Fitting a nanobody to a strand edge and its neighbouring helices

An exposed strand edge offers backbone groups that a binder can satisfy only with precise hydrogen-bond geometry, while the greasy and charged side chains around it need partners of their own. This is the problem posed by the target here, a DUF5678 domain-containing protein from Cyanophyceae, where a valine-rich strand lies beside a helical surface of aromatic, aliphatic and charged residues.

The target sequence is: MSMSEISVEELAGILEKDNQWLADHYDDLIQKYPGKTVAIENGEVVAVGNDYGDVYRPFLKEKRLVMPLVVEVPHPDDRHDGVLLSFR

The starting nanobody is: QVQLVESGGGLVQPGGSLRLSCAASGITLSDYAMGWYRQAPGKQRELVARSSVLGTTKYADSVKGRFTISRDNDKSTVYLQMNSLKPEDTAVYYCNIRSVPINGADAEESWGQGTQVTVSS

Folding the sequences together gives this model.
């Protein structure tokens, strides 16, 4: 009964932890996976691909209670350029 | 496939130290997450220490502050430094590596054969 369910509190905790990990390691991701899309779960990179759909789609097949956090990683140049351009 | 060979186990008294090694042939270590797991008789295999593809580490609560995972890319070798050993650390220790799936490919995972660590007074 309880083994296949996740409470709202547990889900919120997982998401908060994954988002904090992402914030703490975002520059590391840019260095290792510039321009890629990555899936993050429990302090780990669990998939890498060229775009969101390609990374996310396989997890939809896994019958998961919680989906990994999927993030597009900028190139260092694009992040720098994007910041400059976005100020306009 | 990838071959993993553990070494460095043995018999040690409580409070002692051991350094486990895992030689990994045929891979570039930086592309793999890696870790050490252990299994004591009658118990399930458990995570001891893990190093992500970013080099971030995590440890089982029971070994924090006593064990350190590290890697030497030039030697394609993963290490586990074990200090302040306790009888509860007695187990077969297994090296594990796991690739990150790229573009939907399956993860590739390999396990070593294991090395015995016995902590006994």
């Amino acid at each position: 009964m309880s083994m296949s369910e996740i409470s709202v509190e547990e889900l919120a905790g997982i998401l908060e932890k994954d988002n904090q990990w992402l914030a703490d390691h975002y520059d590391d991701l840019i260095q290792k996976y510039p321009g890629k899309t990555v899936a993050i779960e429990n302090g780990e990179v669990v998939a890498v691909g060229n775009d969101y759909g390609d990374v996310y789609r396989p997890f939809l097949k896994e019958k998961r209670l919680v989906m990994p956090l999927v993030v597009e990683v900028p190139h260092p140049d694009d992040r720098h350029d994007g910041v400059l351009l976005s100020f306009r | 496939q990838v071959q993993l060979v553990e070494s460095g186990g043995g018999l040690v008294q409580p409070g002692g130290s051991l350094r486990l090694s895992c030689a990994a042939s045929g891979i570039t270590l930086s592309d793999y997450a890696m870790g050490w797991y252990r299994q004591a008789p009658g118990k399930q295999r458990e995570l001891v220490a893990r190093s992500s593809v970013l080099g971030t580490t995590k440890y089982a609560d029971s070994v924090k502050g006593r064990f350190t995972i590290s890697r030497d890319n030039d030697k394609s070798t993963v290490y586990l430094q074990m200090n302040s050993l306790k009888p509860e650390d007695t187990a077969v220790y297994y090296c594990n590596i796991r690739s990150v799936p790229i573009n939907g490919a399956d993860a590739e995972e390999s396990w070593g054969q294991g090395t015995q660590v016995t902590v006994s007074s």

Residues are numbered sequentially along each chain, without an antibody numbering scheme. All structures and outcomes here are computed, and none has been confirmed by experiment.

At the start, the binder's CDR2 loop sets V53 and L54 against a patch formed by the target's W21, D28, L29, K32, Y33 and V45, while its R50 and K58 form salt bridges with target E44. CDR1 reaches target K32, and CDR3 runs along the strand at target V48. Each trial makes one replacement in the running best, initially this starting design, and is compared with it.

Trial 1 makes the replacement P101->L in CDR3, where the proline forms a backbone hydrogen bond with target V48. Predicted binding is improved, and the variant becomes the running best. The leucine packs against V48, and the interface shifts more widely. Binder D31 gains a hydrogen bond to target Y33 and binder V53 one to target K32, while some contacts, including the salt bridge from binder K58, disappear. Leucine suits a nonpolar strand, and removing the proline ring probably also lets the loop settle differently.

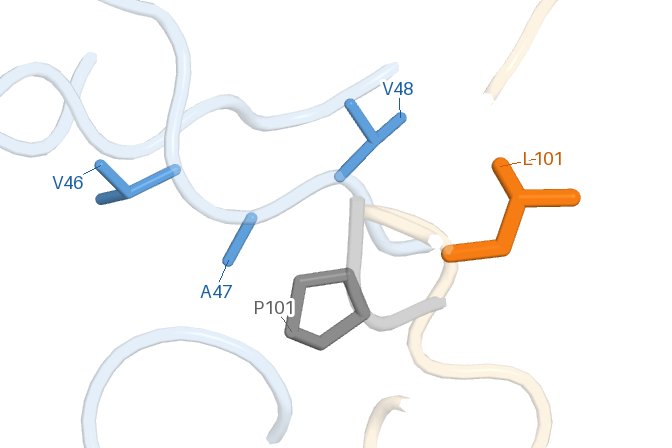
P101->L is shown beside target V46, A47 and V48, with the old side chain gray, the new one orange and the target's residues blue. Throughout, dashed lines are the polar contacts of just the one model drawn; the discussion ignores those that don't recur across predictions.

In trial 2, R98->G removes a side chain at the base of CDR3 that hydrogen bonds to the backbone of target V46. Predicted binding is greatly reduced, and arginine stays. The variant has no reliable docked position, so its contacts cannot be interpreted. Losing the bond may contribute, but exchanging a long side chain for flexible glycine could also unsettle the whole loop.

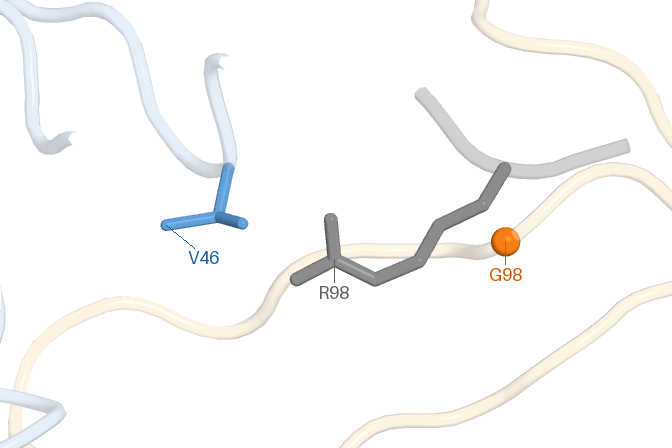
R98->G is shown near target V46, with the variant laid onto the earlier design's pose.

Trial 3 tests I102->S. This CDR3 isoleucine lies against target A47 and V48 and pairs with the V48 backbone. Predicted binding is essentially unchanged, so the running best stands. Serine preserves the backbone pairing and hydrogen bonds to the backbone of target D54, as does binder G104. The new polar contacts plausibly make up for the lost packing.

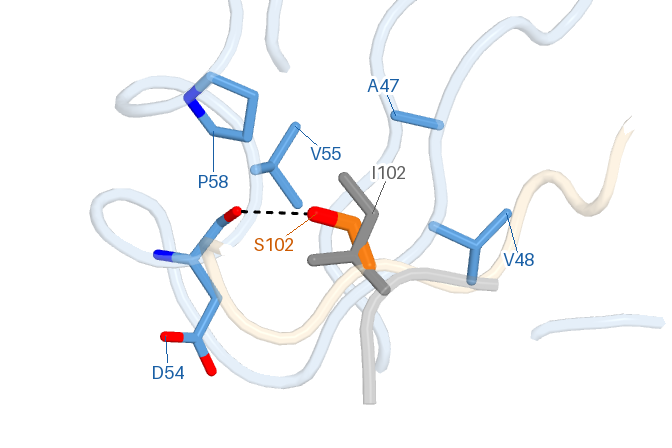
I102->S is shown with target A47, V48, D54, V55 and P58.

Trial 4 puts an aromatic ring in place of the same strand-contacting isoleucine, I102->F. Predicted binding is reduced, and isoleucine is retained. Phenylalanine makes no lasting contact with the target, even through its backbone, and binder L54 loses touch with target D28. Since serine is tolerated, the position seems to depend less on hydrophobicity than on a side chain that lets the backbones meet.

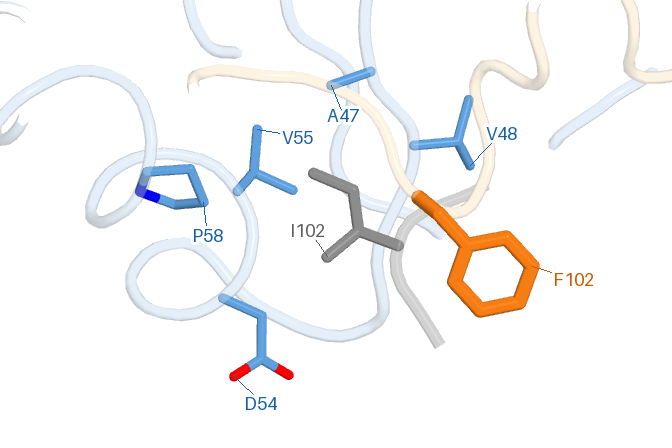
I102->F is shown with target A47, V48, D54, V55 and P58.

In trial 5, K58->Q replaces a CDR2 lysine that hydrogen bonds to the backbone of target N42. The replacement leaves predicted binding about where it was and is not kept. Glutamine only grazes N42, and binder R50 no longer packs against target E44. The lysine's bond apparently adds little, perhaps because water can serve as well at the rim of an interface.

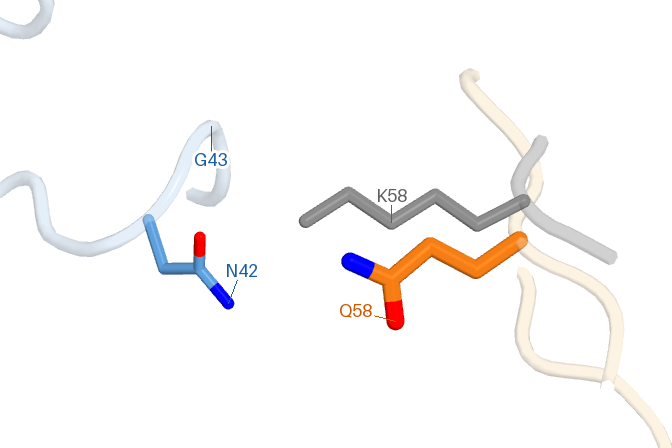
K58->Q is shown beside target N42 and G43.

Trial 6 makes V53->T in CDR2. The valine nestles against target Y33 and V45, and its backbone hydrogen bonds to target K32. Predicted binding is reduced, so valine remains. Threonine keeps the backbone bond and forms a hydrogen bond to Y33, but the packing is gone, along with binder D31's bond to Y33 and binder L54's contact with target D28. As the two residues have nearly the same shape, the likely fault is a hydroxyl group where a methyl group fits better.

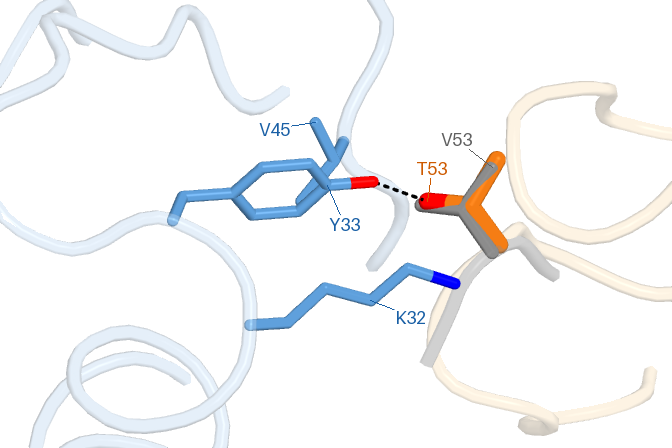
V53->T is shown among target K32, Y33 and V45.

Trial 7, S52->G, removes a CDR2 side chain that rests against target E44. Here predicted binding is improved, and the glycine joins L101 in the running best. It makes no persistent target contact itself, but binder T56 regains the contact with target H25 that it lost in trial 1, and binder K58 recovers its salt bridge with E44. The benefit seems indirect, with extra room or backbone freedom letting CDR2 seat more comfortably.

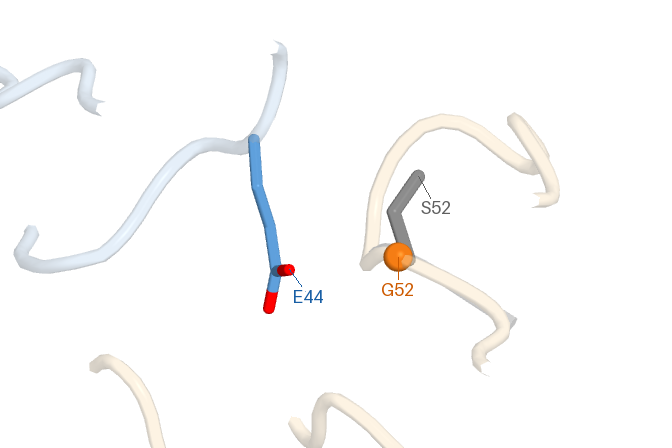
S52->G is shown next to target E44.

Trial 8 introduces a negative charge in CDR1 with S30->D. The serine hydrogen bonds to target K32 through both its backbone and its side chain. There is no appreciable change in predicted binding, and serine stays. Aspartate keeps only the backbone bond, and binder R98 loses its bond to target V46. No salt bridge with K32 appears, a reminder that opposite charges placed close together need not pair.

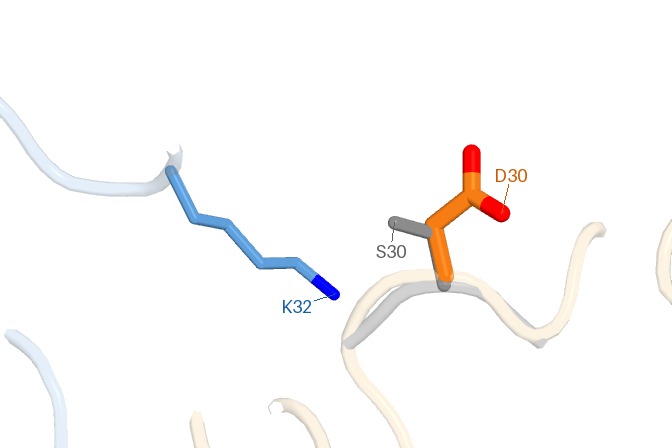
S30->D is shown next to target K32.

In trial 9, T56->L enlarges the CDR2 residue that leans on target H25. Predicted binding is effectively unchanged, and the running best keeps threonine. Leucine reaches target W21 as well as H25, and binder I102 picks up packing against target V48. The added contact at position 56 may be too exposed to be worth much.

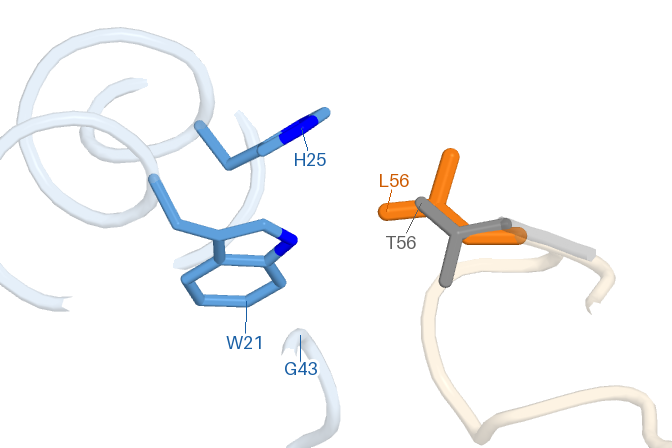
T56->L is shown with target W21, H25 and G43.

Trial 10 makes A33->N in CDR1, where the alanine only brushes target E44. Predicted binding is improved, and the asparagine is carried forward with G52 and L101. It hydrogen bonds to E44 and to the backbone of target V45. Its amide appears to have the reach and geometry to satisfy polar groups on the strand that alanine cannot. The gain comes despite the loss of binder K58's salt bridge and of binder R98's bond to target V46, which suggests that this bond alone does not account for trial 2.

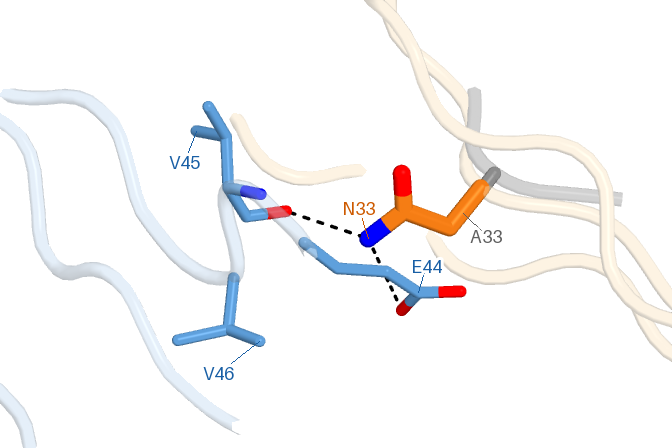
A33->N is shown against target E44, V45 and V46.

Trial 11 exchanges that asparagine, with its bonds to target E44 and V45, for histidine in N33->H. Predicted binding is sharply reduced, and asparagine remains. Histidine still bonds to the V45 backbone but merely presses against E44. The larger, rigid ring may crowd the site and cover the carboxylate without satisfying it, although the contacts alone do not explain so large a drop.

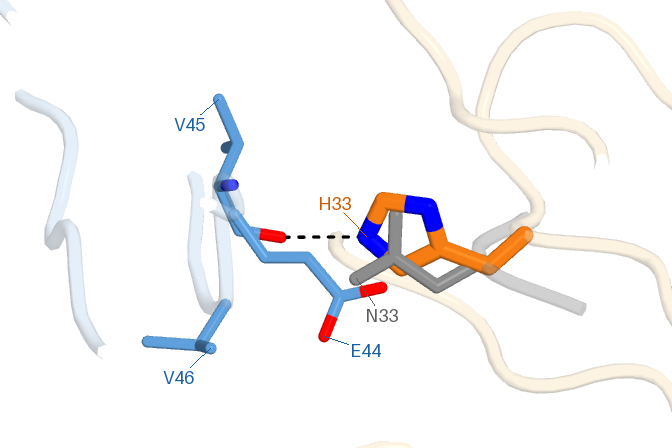
N33->H is shown against target E44, V45 and V46.

Trial 12 tests D106->I at a CDR3 position with no regular target contact. Predicted binding is reduced, so aspartate is kept. Isoleucine does not engage the target either, yet the loop's contacts shift. Binder V100 loses its backbone pairing with target V48 and packs against target V45, while binder L101 pairs with target V46 and touches A47. The bonds from binder D31 to target Y33 and from binder V53 to target K32 also vanish. A residue outside the interface can, it seems, influence how a loop lines up with the strand.

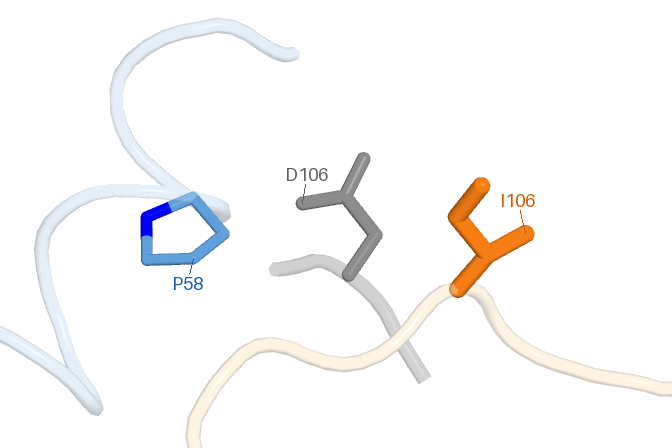
D106->I is shown with target P58.

In trial 13, D31->Y replaces the CDR1 aspartate that hydrogen bonds to target Y33. The result is a large reduction in predicted binding, and the running best stands. The new tyrosine finds no stable partner, and binder L101 loses its packing against target V48. A compact carboxylate is a good acceptor for the target's tyrosine hydroxyl, and a bulky ring probably cannot take up the same position. The D31 bond is also lost in trials 6 and 12, which supports its importance without isolating it.

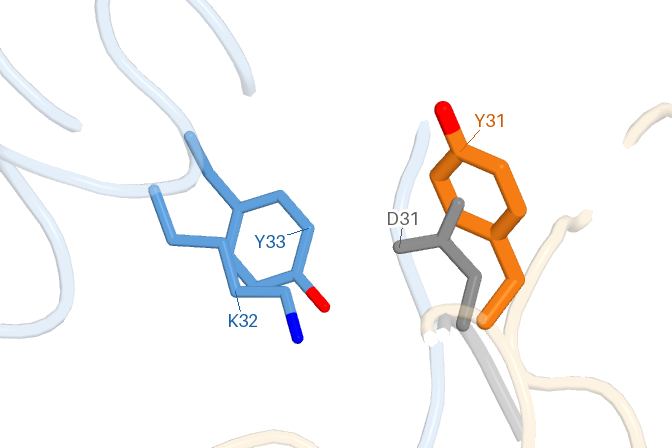
D31->Y is shown near target K32 and Y33.

Trial 14 makes N103->D in CDR3, where the asparagine has no consistent contact in the running best. Predicted binding is much the same, and the replacement is set aside. Aspartate gains a hydrogen bond to target N50, but the cost of drawing a charged group away from water may cancel the benefit.

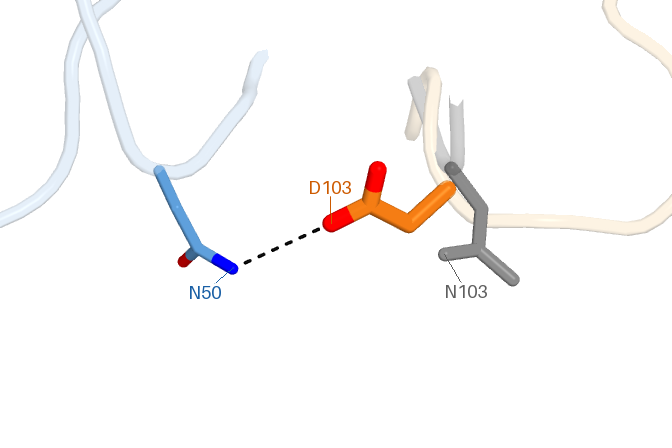
N103->D is shown beside target N50.

Trial 15 returns to the binder threonine that rests on target H25, with T56->E. Predicted binding is again about unchanged, and threonine stays. Glutamate makes only glancing contact with target W21, H25, G43, E44 and V45. With threonine, leucine and glutamate faring alike, this position appears to contribute little through its side chain.

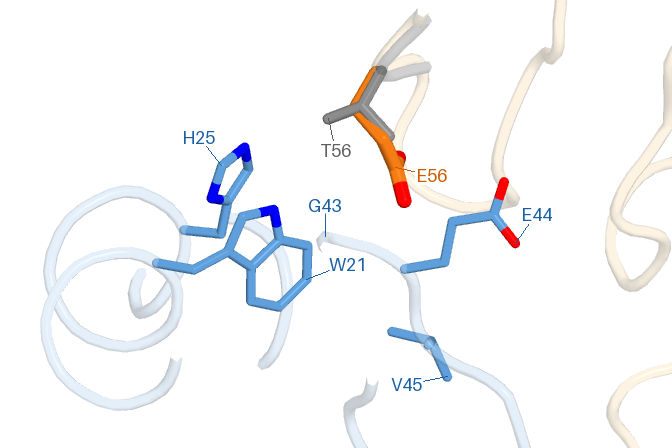
T56->E is shown with target W21, H25, G43, E44 and V45.

In trial 16, S30->A removes the hydroxyl from a binder residue that now bonds to target K32 only through its backbone. The replacement makes no real difference to predicted binding and is not adopted. Alanine preserves the bond, as aspartate did, so the placement of the main chain seems to be what counts here.

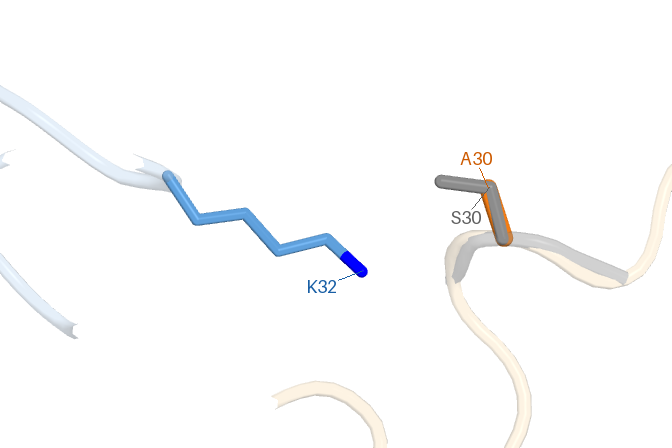
S30->A is shown next to target K32.

Trial 17, K58->N, shortens the binder side chain that reaches the backbone of target N42. Predicted binding holds roughly level, and lysine is retained. Asparagine makes no sustained contact with the target, which strengthens the inference that the lysine's bond is dispensable.

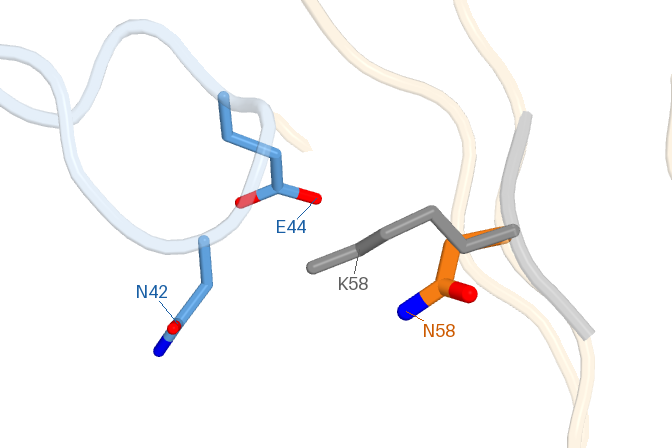
K58->N is shown near target N42 and E44.

Trial 18 tests N33->S, placing a smaller polar residue where the binder's asparagine bonds to target E44 and V45. Predicted binding is reduced, and asparagine stays. Serine scarcely reaches E44 and loses the hydrogen bonds, while binder R50 stops packing against E44. Polarity alone appears insufficient: alanine and serine seem too short, and histidine too bulky.

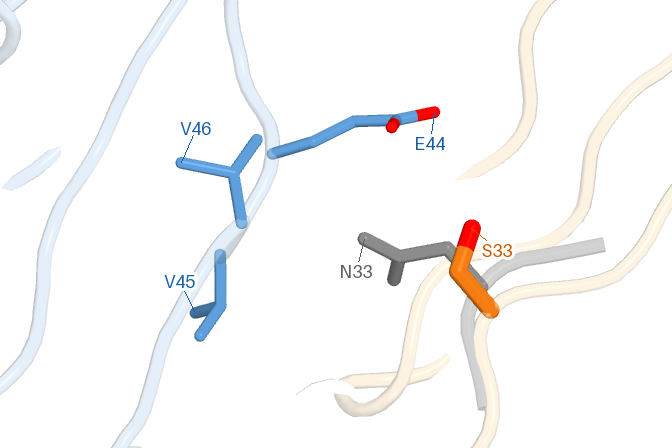
N33->S is shown against target E44, V45 and V46.

Trial 19 makes K58->R, keeping the positive charge of the binder lysine that bonds to target N42. Predicted binding is essentially unchanged, so the running best is not displaced. Arginine touches target N42 and E44 only lightly. Neither charge nor length seems to matter much among the residues tried here.

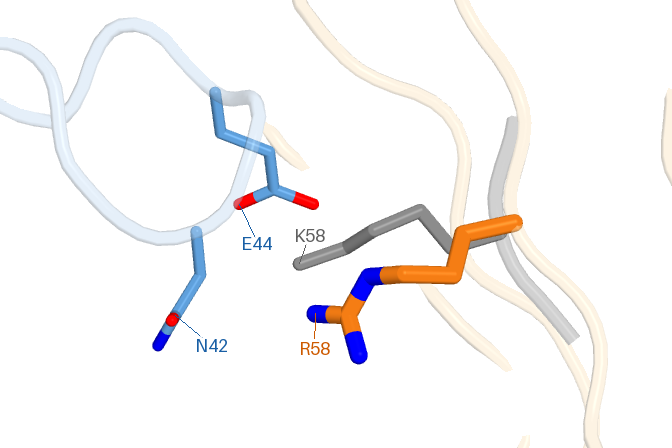
K58->R is shown near target N42 and E44.

The best design overall is the one from trial 10, carrying P101->L, S52->G and A33->N. Its predicted binding is greatly improved over the start, and its interface is modelled with confidence.

Its sequence is: QVQLVESGGGLVQPGGSLRLSCAASGITLSDYNMGWYRQAPGKQRELVARSGVLGTTKYADSVKGRFTISRDNDKSTVYLQMNSLKPEDTAVYYCNIRSVLINGADAEESWGQGTQVTVSS

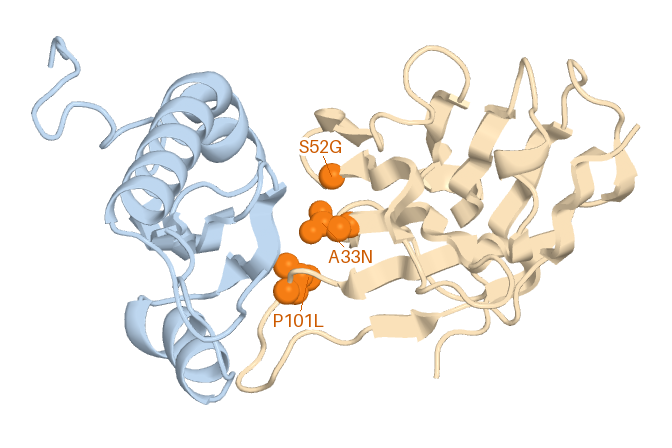
The whole final complex is shown with the target pale blue, the binder pale orange and the side chains that differ from the start as orange spheres.

For this target, the predictions favor a binder that satisfies the strand's polar groups while covering the nonpolar surface around them. In CDR3, binder V100 and I102 pair with the backbone of target V48, with leucine favored over proline between them. In CDR1, they favor asparagine at binder position 33 to bond with target E44 and V45, and aspartate at 31 to meet target Y33. In CDR2, they favor nonpolar valine at 53 and glycine at 52. Binder L54, spread over the helical patch, and R50, paired with target E44, also carry the modelled interface, although neither is tested by replacement.

The predictions disfavor the large rings tried at binder positions 31, 33 and 102, a side chain too short at 33, a hydroxyl at 53, glycine in place of R98 and isoleucine in place of D106. Binder positions 30, 56, 58 and 103 tolerate the replacements tried, and extra contacts there bring no clear gain in predicted binding.